Interviewer: The target is the ribonuclease P protein component of Leuconostoc mesenteroides subsp. mesenteroides: MRKTFRIKKPEEFQHVFNKHRSVANKYFIVYQMDKPEQKHFRVGLSVSKKVGKAHERVWVKRRIRQSLLELKPELPQELDLLVIARPAAAHRSQKFLKNQMIHVLKLAKILKEENE

The starting antibody Fv, numbered sequentially along each chain, is: VH: QVQLVQSGAEVKKPGSSVKVSCKASGGSFDDVYISWVRQAPGQGLEYLGEVLPFIDMKNYNKKFKGRVTITADKSTSTAYMELSSLRSEDTAVYYCARNDMPTEPSLEPKLYWGQGTMVTVSS VL: DVVMTQSPLSLPVTLGQPASISCRSSQSLLDSQGNNYLNWFQQRPGQSPRRLIYKASNRSSGVPDRFSGSGSGTDFTLKISRVEAEDVGVYYCMQYDDSPITFGQGTKLEIK

Structure prediction before any mutation:
């Protein structure tokens, strides 16, 4: 995922958190904030310390980024997104985490339900 | 059944600090906000801040600028609110609240309140 | 900070009659998905607050159907279709669209 798609500044990360627009499944918590006129979505990532040591948390972050890259054509662009990996996300395959990402993004109404 | 039990009433002198505890029994501490709200005698409700314990993310009302510290101890399922440099205007009942995140669009988010802790600041 | 303004601040009501409480925010609480980030709370004398309505119009579990919430954007209303004796207390609107969370001043409902 390109660096231009990442929330880089701590204050911007906190600002998305402050909006309280969140939903969760067993594996992820997702925050969102409307960003009118933004050209592409942005993502901040955080991983629970219970997932593991630093390298294990980096590994989970990479899997989340890959999942979001593959979903990129379906994501709205005027959006800042905060993704928090919960402990249950530890030691899960790329395919599994992507499926759980799709599920939570549908709960958040960021992705459309299939039978709408 | 989730219950929130707060520490007992306190009487404090101006310039001191108070630390109020809020112990959650029942339920998980991982996917909830713990929020703090106060109410001065005869007055309305005022938000102090909150914590999301499992990643230790916090939000503070900037009105209290550095006087409020909110923490959580996951091993004991207890949240804490510390207010420093106390003034008589800080005399209030302090409430903790637990707000569960929704896991489905149709599910009502659960909200639980502590019983309140009276903090009296007088010289 | 988002300012929440309630009206009236004092509301004497005859038992069995309707009551209506207005709440206005200094900015829209509506997101692009149609959600309004406004809750209504009841505080009975000597008790902790209790949520009545979440996201402007959704009744919380255990709340009687005589309570309803409506409105969108900046203007919101809590209605009680027939006031009962146990409805005595103070009612607050609360926004959580922007930090910090802020409350209205409260509306004291009394039986006259």
């Amino acid at each position: 995922m390109r660096k231009t798609f990442r929330i880089k500044k701590p204050e911007e990360f906190q600002h998305v958190f402050n909006k309280h627009r969140s939903v969760a499944n067993k594996y992820f918590i997702v925050y969102q904030m409307d960003k009118p006129e933004q050209k592409h979505f942005r993502v901040g990532l955080s991983v629970s310390k219970k997932v593991g040591k630093a390298h294990e948390r980096v590994w989970v972050k990479r899997r989340i980024r890959q999942s979001l890259l593959e979903l990129k054509p379906e994501l709205p662009q005027e959006l800042d997104l905060l993704v928090i990996a919960r402990p249950a996300a530890a030691h899960r395959s790329q395919k599994f985490l992507k499926n759980q990402m799709i599920h939570v993004l549908k709960l958040a109404k960021i992705l459309k339900e299939e039978n709408e | 059944q989730v219950q929130l039990v707060q520490s007992g009433a306190e009487v404090k002198k101006p310039g001191s600090s108070v630390k109020v505890s809020c112990k959650a029994s029942g339920g998980s501490f991982d996917d909830v906000y713990i929020s703090w709200v106060r109410q001065a005698p005869g007055q309305g409700l005022e938000y102090l801040g909150e914590v999301l314990p499992f990643i230790d993310m916090k939000n503070y009302n900037k009105k209290f600028k550095g006087r409020v510290t909110i923490t959580a101890d996951k091993s004991t399922s207890t949240a804490y609110m510390e207010l420093s440099s106390l003034r008589s205007e800080d005399t209030a009942v302090y409430y903790c609240a637990r707000n569960d995140m929704p896991t489905e669009p149709s599910l009502e988010p659960k909200l639980y309140w502590g019983q309140g802790t009276m903090v009296t600041v007088s010289s | 900070d988002v300012v929440m303004t309630q009206s009236p601040l004092s509301l004497p009501v005859t038992l069995g009659q309707p009551a209506s409480i207005s709440c206005r925010s200094s900015q829209s609480l509506l997101d692009s998905q149609g959600n309004n980030y406004l809750n209504w709370f009841q505080q009975r004398p000597g008790q902790s607050p209790r949520r009545l309505i979440y996201k402007a119009s959704n009744r919380s579990s255990g709340v009687p159907d005589r309570f309803s919430g409506s409105g969108s954007g900046t203007d919101f209303t809590l209605k009680i279709s027939r006031v009962e004796a146990e409805d005595v207390g103070v009612y607050y609107c609360m926004q959580y669209d922007d930090s910090p969370i802020t409350f209205g001043q409260g509306t004291k409902l009394e039986i006259k």

Designer: All structures and binding effects here are model predictions, not experimental findings.

Interviewer: After heavy Tyr33Thr and Pro105Asp, how well does it bind?

Designer: Probably far better, making this candidate the incumbent. Heavy Tyr33 lies against target Phe17, His20 and Tyr31, whereas threonine only grazes Tyr31. Heavy Asp105 loses proline's contact with target Leu107. In exchange, heavy Met101 reaches target Tyr31, and heavy Glu104 hydrogen-bonds to target His103. Their loop may settle better, though neither replacement can take sole credit.

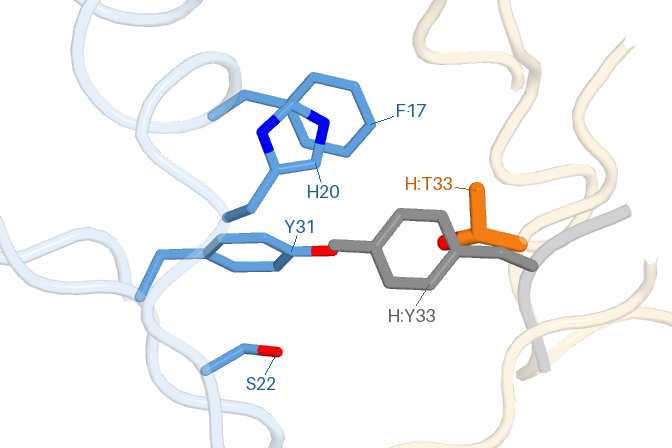
Heavy Tyr33Thr, old side chain gray and new orange, with target Phe17, His20 and Tyr31 in blue. Throughout, dashed lines are the polar contacts of just the one model drawn; the discussion ignores those that don't recur across predictions.

Interviewer: Would light Tyr37Asn and Asp98Pro make the binder better?

Designer: Probably not; it looks unchanged, so the incumbent stays. Light Asn37 gives up tyrosine's packing against target Arg21, and light position 98 makes no lasting contact either way. Light Asp97 loses bonds to target Lys19 and Arg21, but new contacts, including light Gln33 bonding to that arginine, may compensate.

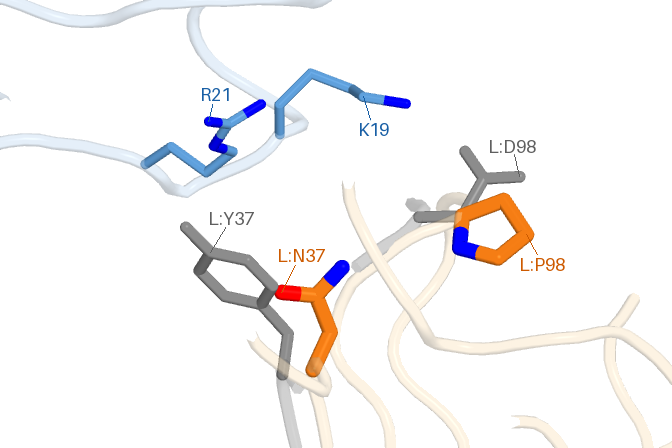
Light Tyr37Asn and Asp98Pro with target Lys19 and Arg21.

Interviewer: Can you tell me whether heavy Thr33Ser and light Tyr96Thr damage the interface?

Designer: Yes, binding likely suffers, so neither is kept. Lacking threonine's methyl group, heavy Ser33 no longer brushes target Tyr31, and heavy Met101 leaves target Ala24. Light position 96 skims target Lys19 and His20 with either residue. Looser packing is a possible cause.

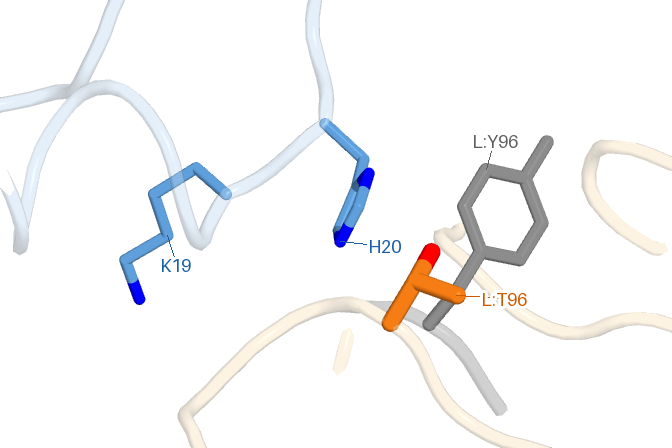
Light Tyr96Thr with target Lys19 and His20.

Interviewer: Are heavy Lys58Thr and Pro102Val worth it?

Designer: Not for binding; no change is expected, and the incumbent stands. These positions hydrogen-bond through their backbones, to target Gln14 and Ala24 respectively, and both bonds survive. Valine also preserves proline's nonpolar contact with target Val23.

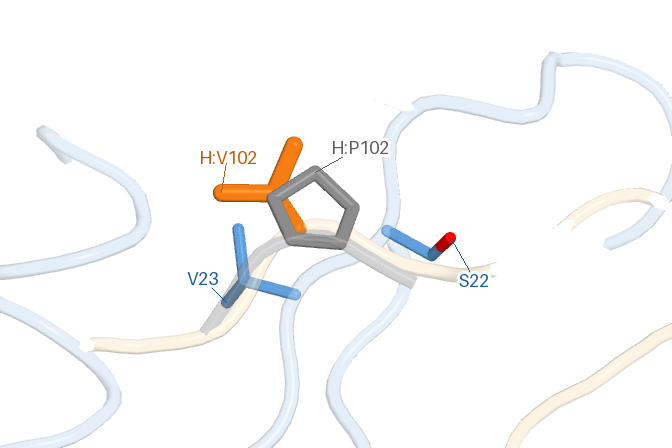
Heavy Pro102Val with target Ser22 and Val23.

Interviewer: Do heavy Met57Val and light Ser32Lys improve recognition of the target?

Designer: No, predicted recognition worsens, and both are dropped. Heavy Met57 spans target Phe13 and Phe17, while the shorter valine reaches only Phe17. Light Lys32 trades serine's hydrogen bonds with target Asp34 for a salt bridge to target Glu78, apparently too little to repay the losses.

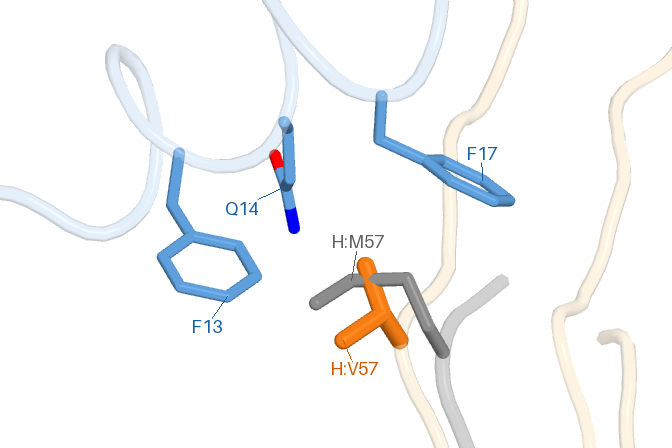
Heavy Met57Val with target Phe13, Gln14 and Phe17.

Interviewer: After light Asp31Ser and Ser99Tyr, how well does it bind?

Designer: Probably less well than the incumbent, which stays. Light Asp31 forms a salt bridge with target Arg21, which neutral serine hardly reaches. Light position 99 rests against target Asn18 either way, so the lost charge pair is the likelier cause.

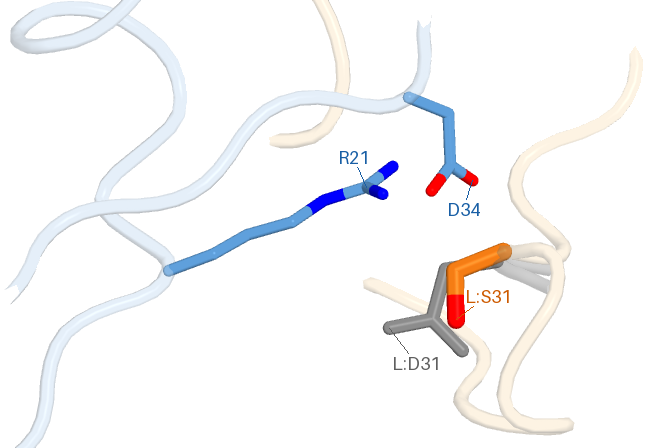
Light Asp31Ser with target Arg21 and Asp34.

Interviewer: Would heavy Pro102Trp and light Gln33Asp improve the binder?

Designer: Probably not; this candidate looks far worse and is set aside. Heavy Trp102 keeps the backbone bond to target Ala24 but loses target Val23. Light Gln33 hydrogen-bonds to target Gln32 and the backbone of target Ala108 and Lys109. Aspartate, whose side chain cannot donate hydrogen bonds, pairs with target Arg21 instead. Light Asp31 also ends up near target Asp34, where like charges may repel.

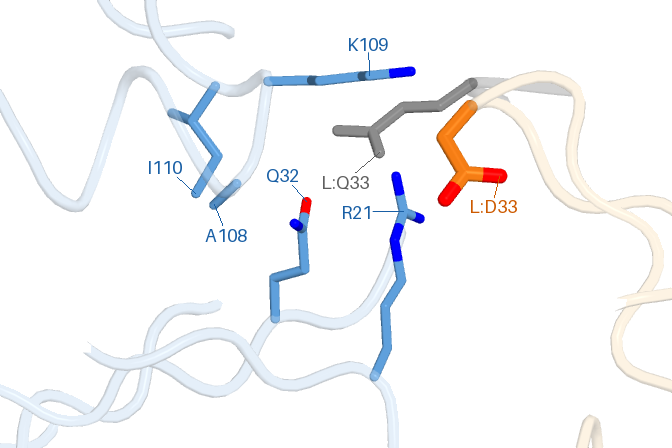
Light Gln33Asp with target Arg21, Gln32, Ala108 and Lys109.

Interviewer: Can you tell me whether heavy Asp30Gly and Thr33Ser harm the interface?

Designer: Yes, binding likely weakens, so the incumbent holds. Glycine removes the salt bridge to target Lys50, and serine again loses the faint touch on target Tyr31. Either could contribute.

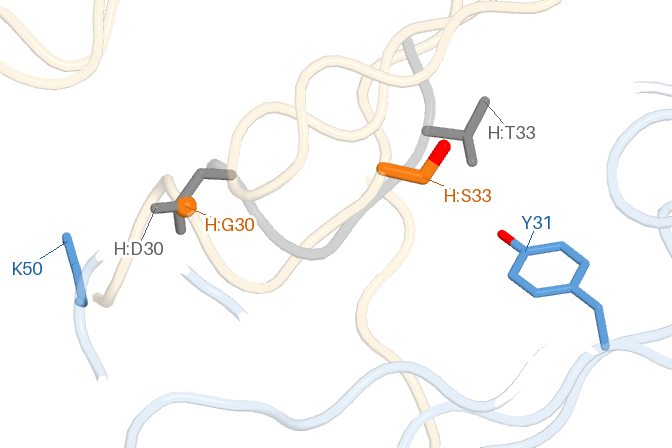
Heavy Asp30Gly and Thr33Ser with target Tyr31 and Lys50.

Interviewer: What about heavy Leu52Tyr and Ile55Asn? Worth it?

Designer: Probably not; binding is predicted to fall, and neither carries forward. Heavy Tyr52 keeps target Phe17 but swaps target Tyr31 for Ile84. Heavy Asn55 loses isoleucine's hold on target Ile84 and only grazes target Ser46. Nearby, heavy Phe54 leaves target Ile29, suggesting that the pair disturbs this hydrophobic patch.

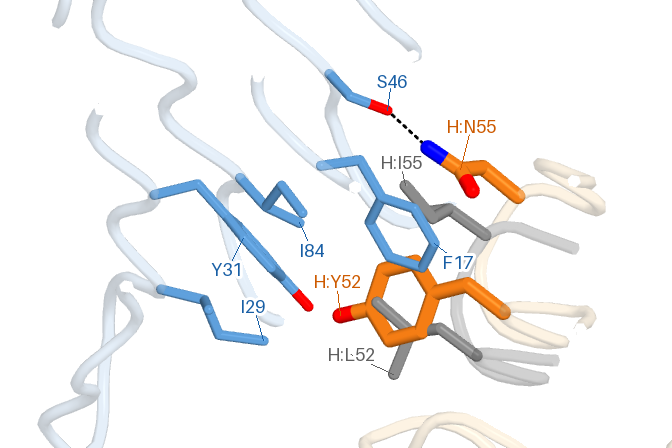
Heavy Leu52Tyr and Ile55Asn with target Phe17, Tyr31, Ser46 and Ile84.

Interviewer: Do heavy Asn59Leu and light Gln33Glu confer better recognition?

Designer: No, modelled recognition is far worse, so both are discarded. Leucine lies against target Phe17 and Asn18 but cannot make asparagine's hydrogen bond to Asn18. Glutamate, though shaped like glutamine, lacks its amide donor, loses its hydrogen bonds and scarcely meets target Lys109. Those missing bonds plausibly explain the drop.

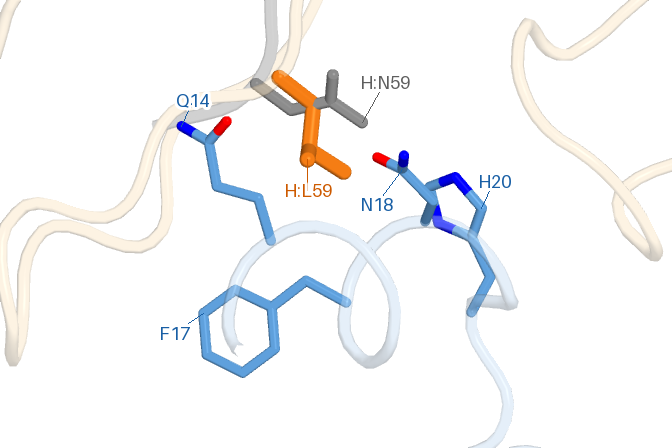
Heavy Asn59Leu with target Phe17 and Asn18.

Interviewer: After heavy Phe54Leu and Ile55Thr, how well does it bind?

Designer: Probably better, and this becomes the incumbent. Heavy Phe54 covers target Ile29, Ser48 and Ile84 through Pro87, while leucine keeps only Ser48. Heavy Thr55, branched like isoleucine, still meets target Ile84. These local contacts don't explain the gain, though new packing elsewhere may help: heavy Met57, Asn59 and Thr103 settle against target Leu82, Asn18 and Ala24, respectively.

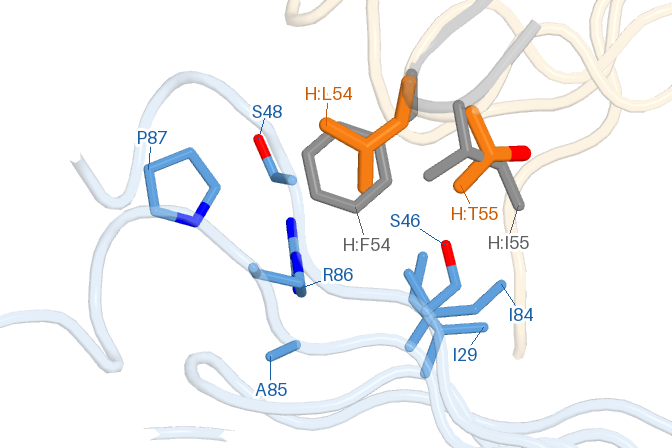
Heavy Phe54Leu and Ile55Thr with target Ile29, Ser48, Ile84 and Arg86.

Interviewer: Would light Gln33Asn and Ser60Asp make it better?

Designer: Probably not; it looks worse, and the incumbent remains. Light Asn33 still touches target Lys109 but loses glutamine's hydrogen bonds, perhaps because it is one carbon shorter. Light position 60 has no stable contact before or after, so suspicion falls on the shortened amide.

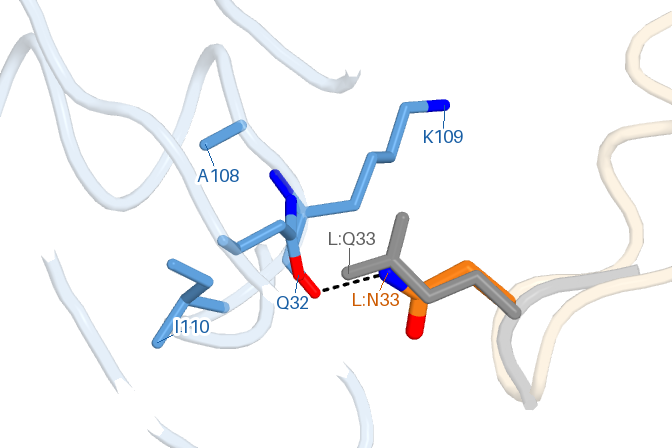
Light Gln33Asn with target Gln32, Ala108 and Lys109.

Interviewer: Can you tell me whether heavy Thr55Ile and light Tyr37Pro damage the interface?

Designer: They likely benefit binding, giving a new incumbent. The restored heavy Ile55, larger than threonine, reaches target Ser46 as well as Ile84. Light Pro37 loses the ring's contact with target Arg21, while light Gln33 gains a hydrogen bond to that arginine. The benefit could come from either site.

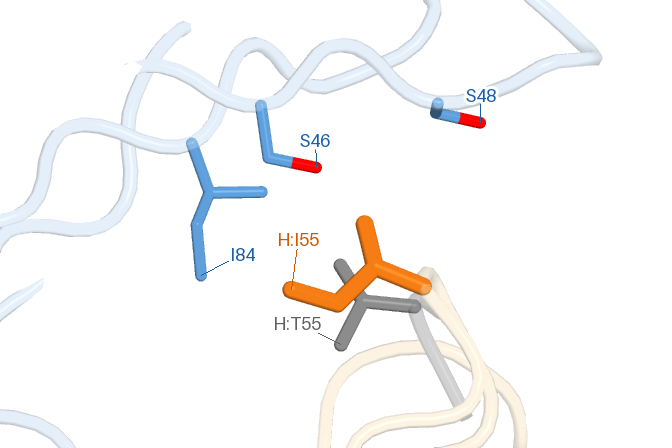
Heavy Thr55Ile with target Ser46, Ser48 and Ile84.

Interviewer: Are heavy Asp31Asn and Leu54Ile worthwhile?

Designer: Not for binding; it is expected to stay about level, so neither is adopted. Heavy Ile54 adds target Ile29, Ile84 and Arg86 to leucine's contact with Ser48. However, neutral heavy Asn31 touches target Arg86 without the salt bridge, and heavy Asp30 loses its bridge to target Lys50. Gains and losses may cancel.

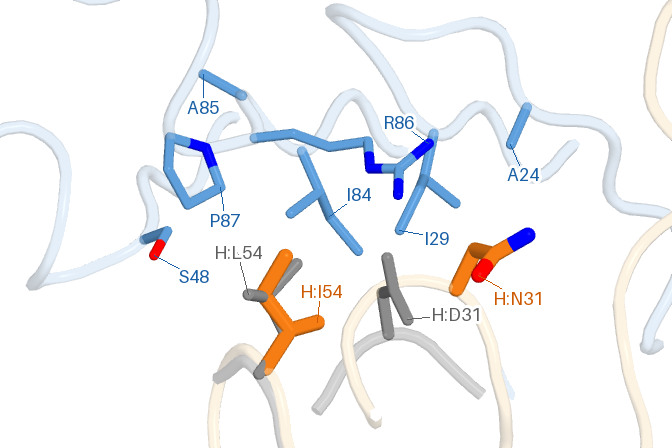
Heavy Leu54Ile and Asp31Asn with target Ile29, Ser48, Ile84 and Arg86.

Interviewer: Which candidate ranks highest overall?

Designer: The one carrying heavy Tyr33Thr, Phe54Leu and Pro105Asp with light Tyr37Pro. It is predicted to bind far better than the start, with a confidently modelled interface: VH: QVQLVQSGAEVKKPGSSVKVSCKASGGSFDDVTISWVRQAPGQGLEYLGEVLPLIDMKNYNKKFKGRVTITADKSTSTAYMELSSLRSEDTAVYYCARNDMPTEDSLEPKLYWGQGTMVTVSS VL: DVVMTQSPLSLPVTLGQPASISCRSSQSLLDSQGNNPLNWFQQRPGQSPRRLIYKASNRSSGVPDRFSGSGSGTDFTLKISRVEAEDVGVYYCMQYDDSPITFGQGTKLEIK

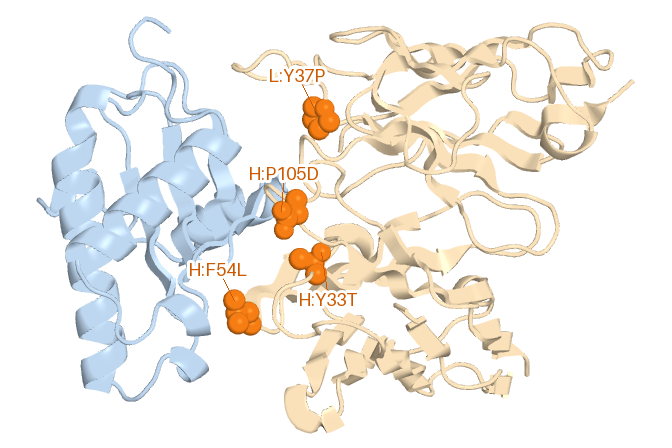
The final complex, target pale blue and binder pale orange, with side chains that differ from the start as orange spheres.

Interviewer: What does this target want from a binder?

Designer: Every replacement comes paired, so individual preferences are inferences. The predictions favor hydrogen-bonding side chains at light Gln33 for target Gln32, Ala108 and Lys109, at light Ser32 for target Asp34, and at heavy Asn59 for target Asn18. They favor acids at light 31 and heavy 30, facing target Arg21 and Lys50.

For packing, they favor aliphatic side chains: heavy Leu52 and Met57 around target Phe17, heavy Ile55 on target Ile84, and heavy Met101 across target Ala24, Ile29 and Tyr31. Moderate size seems to suit heavy 33, with threonine, and heavy 54, with leucine or isoleucine. Heavy 58 and 102 bond through the backbone and tolerate some variation, and light 37 needs no ring.

The predictions argue against shortening or acidifying light Gln33 and, less certainly, against serine at heavy 33, valine at heavy 57 or tryptophan at heavy 102. A side chain that touches more of the target does not by itself mean better predicted binding.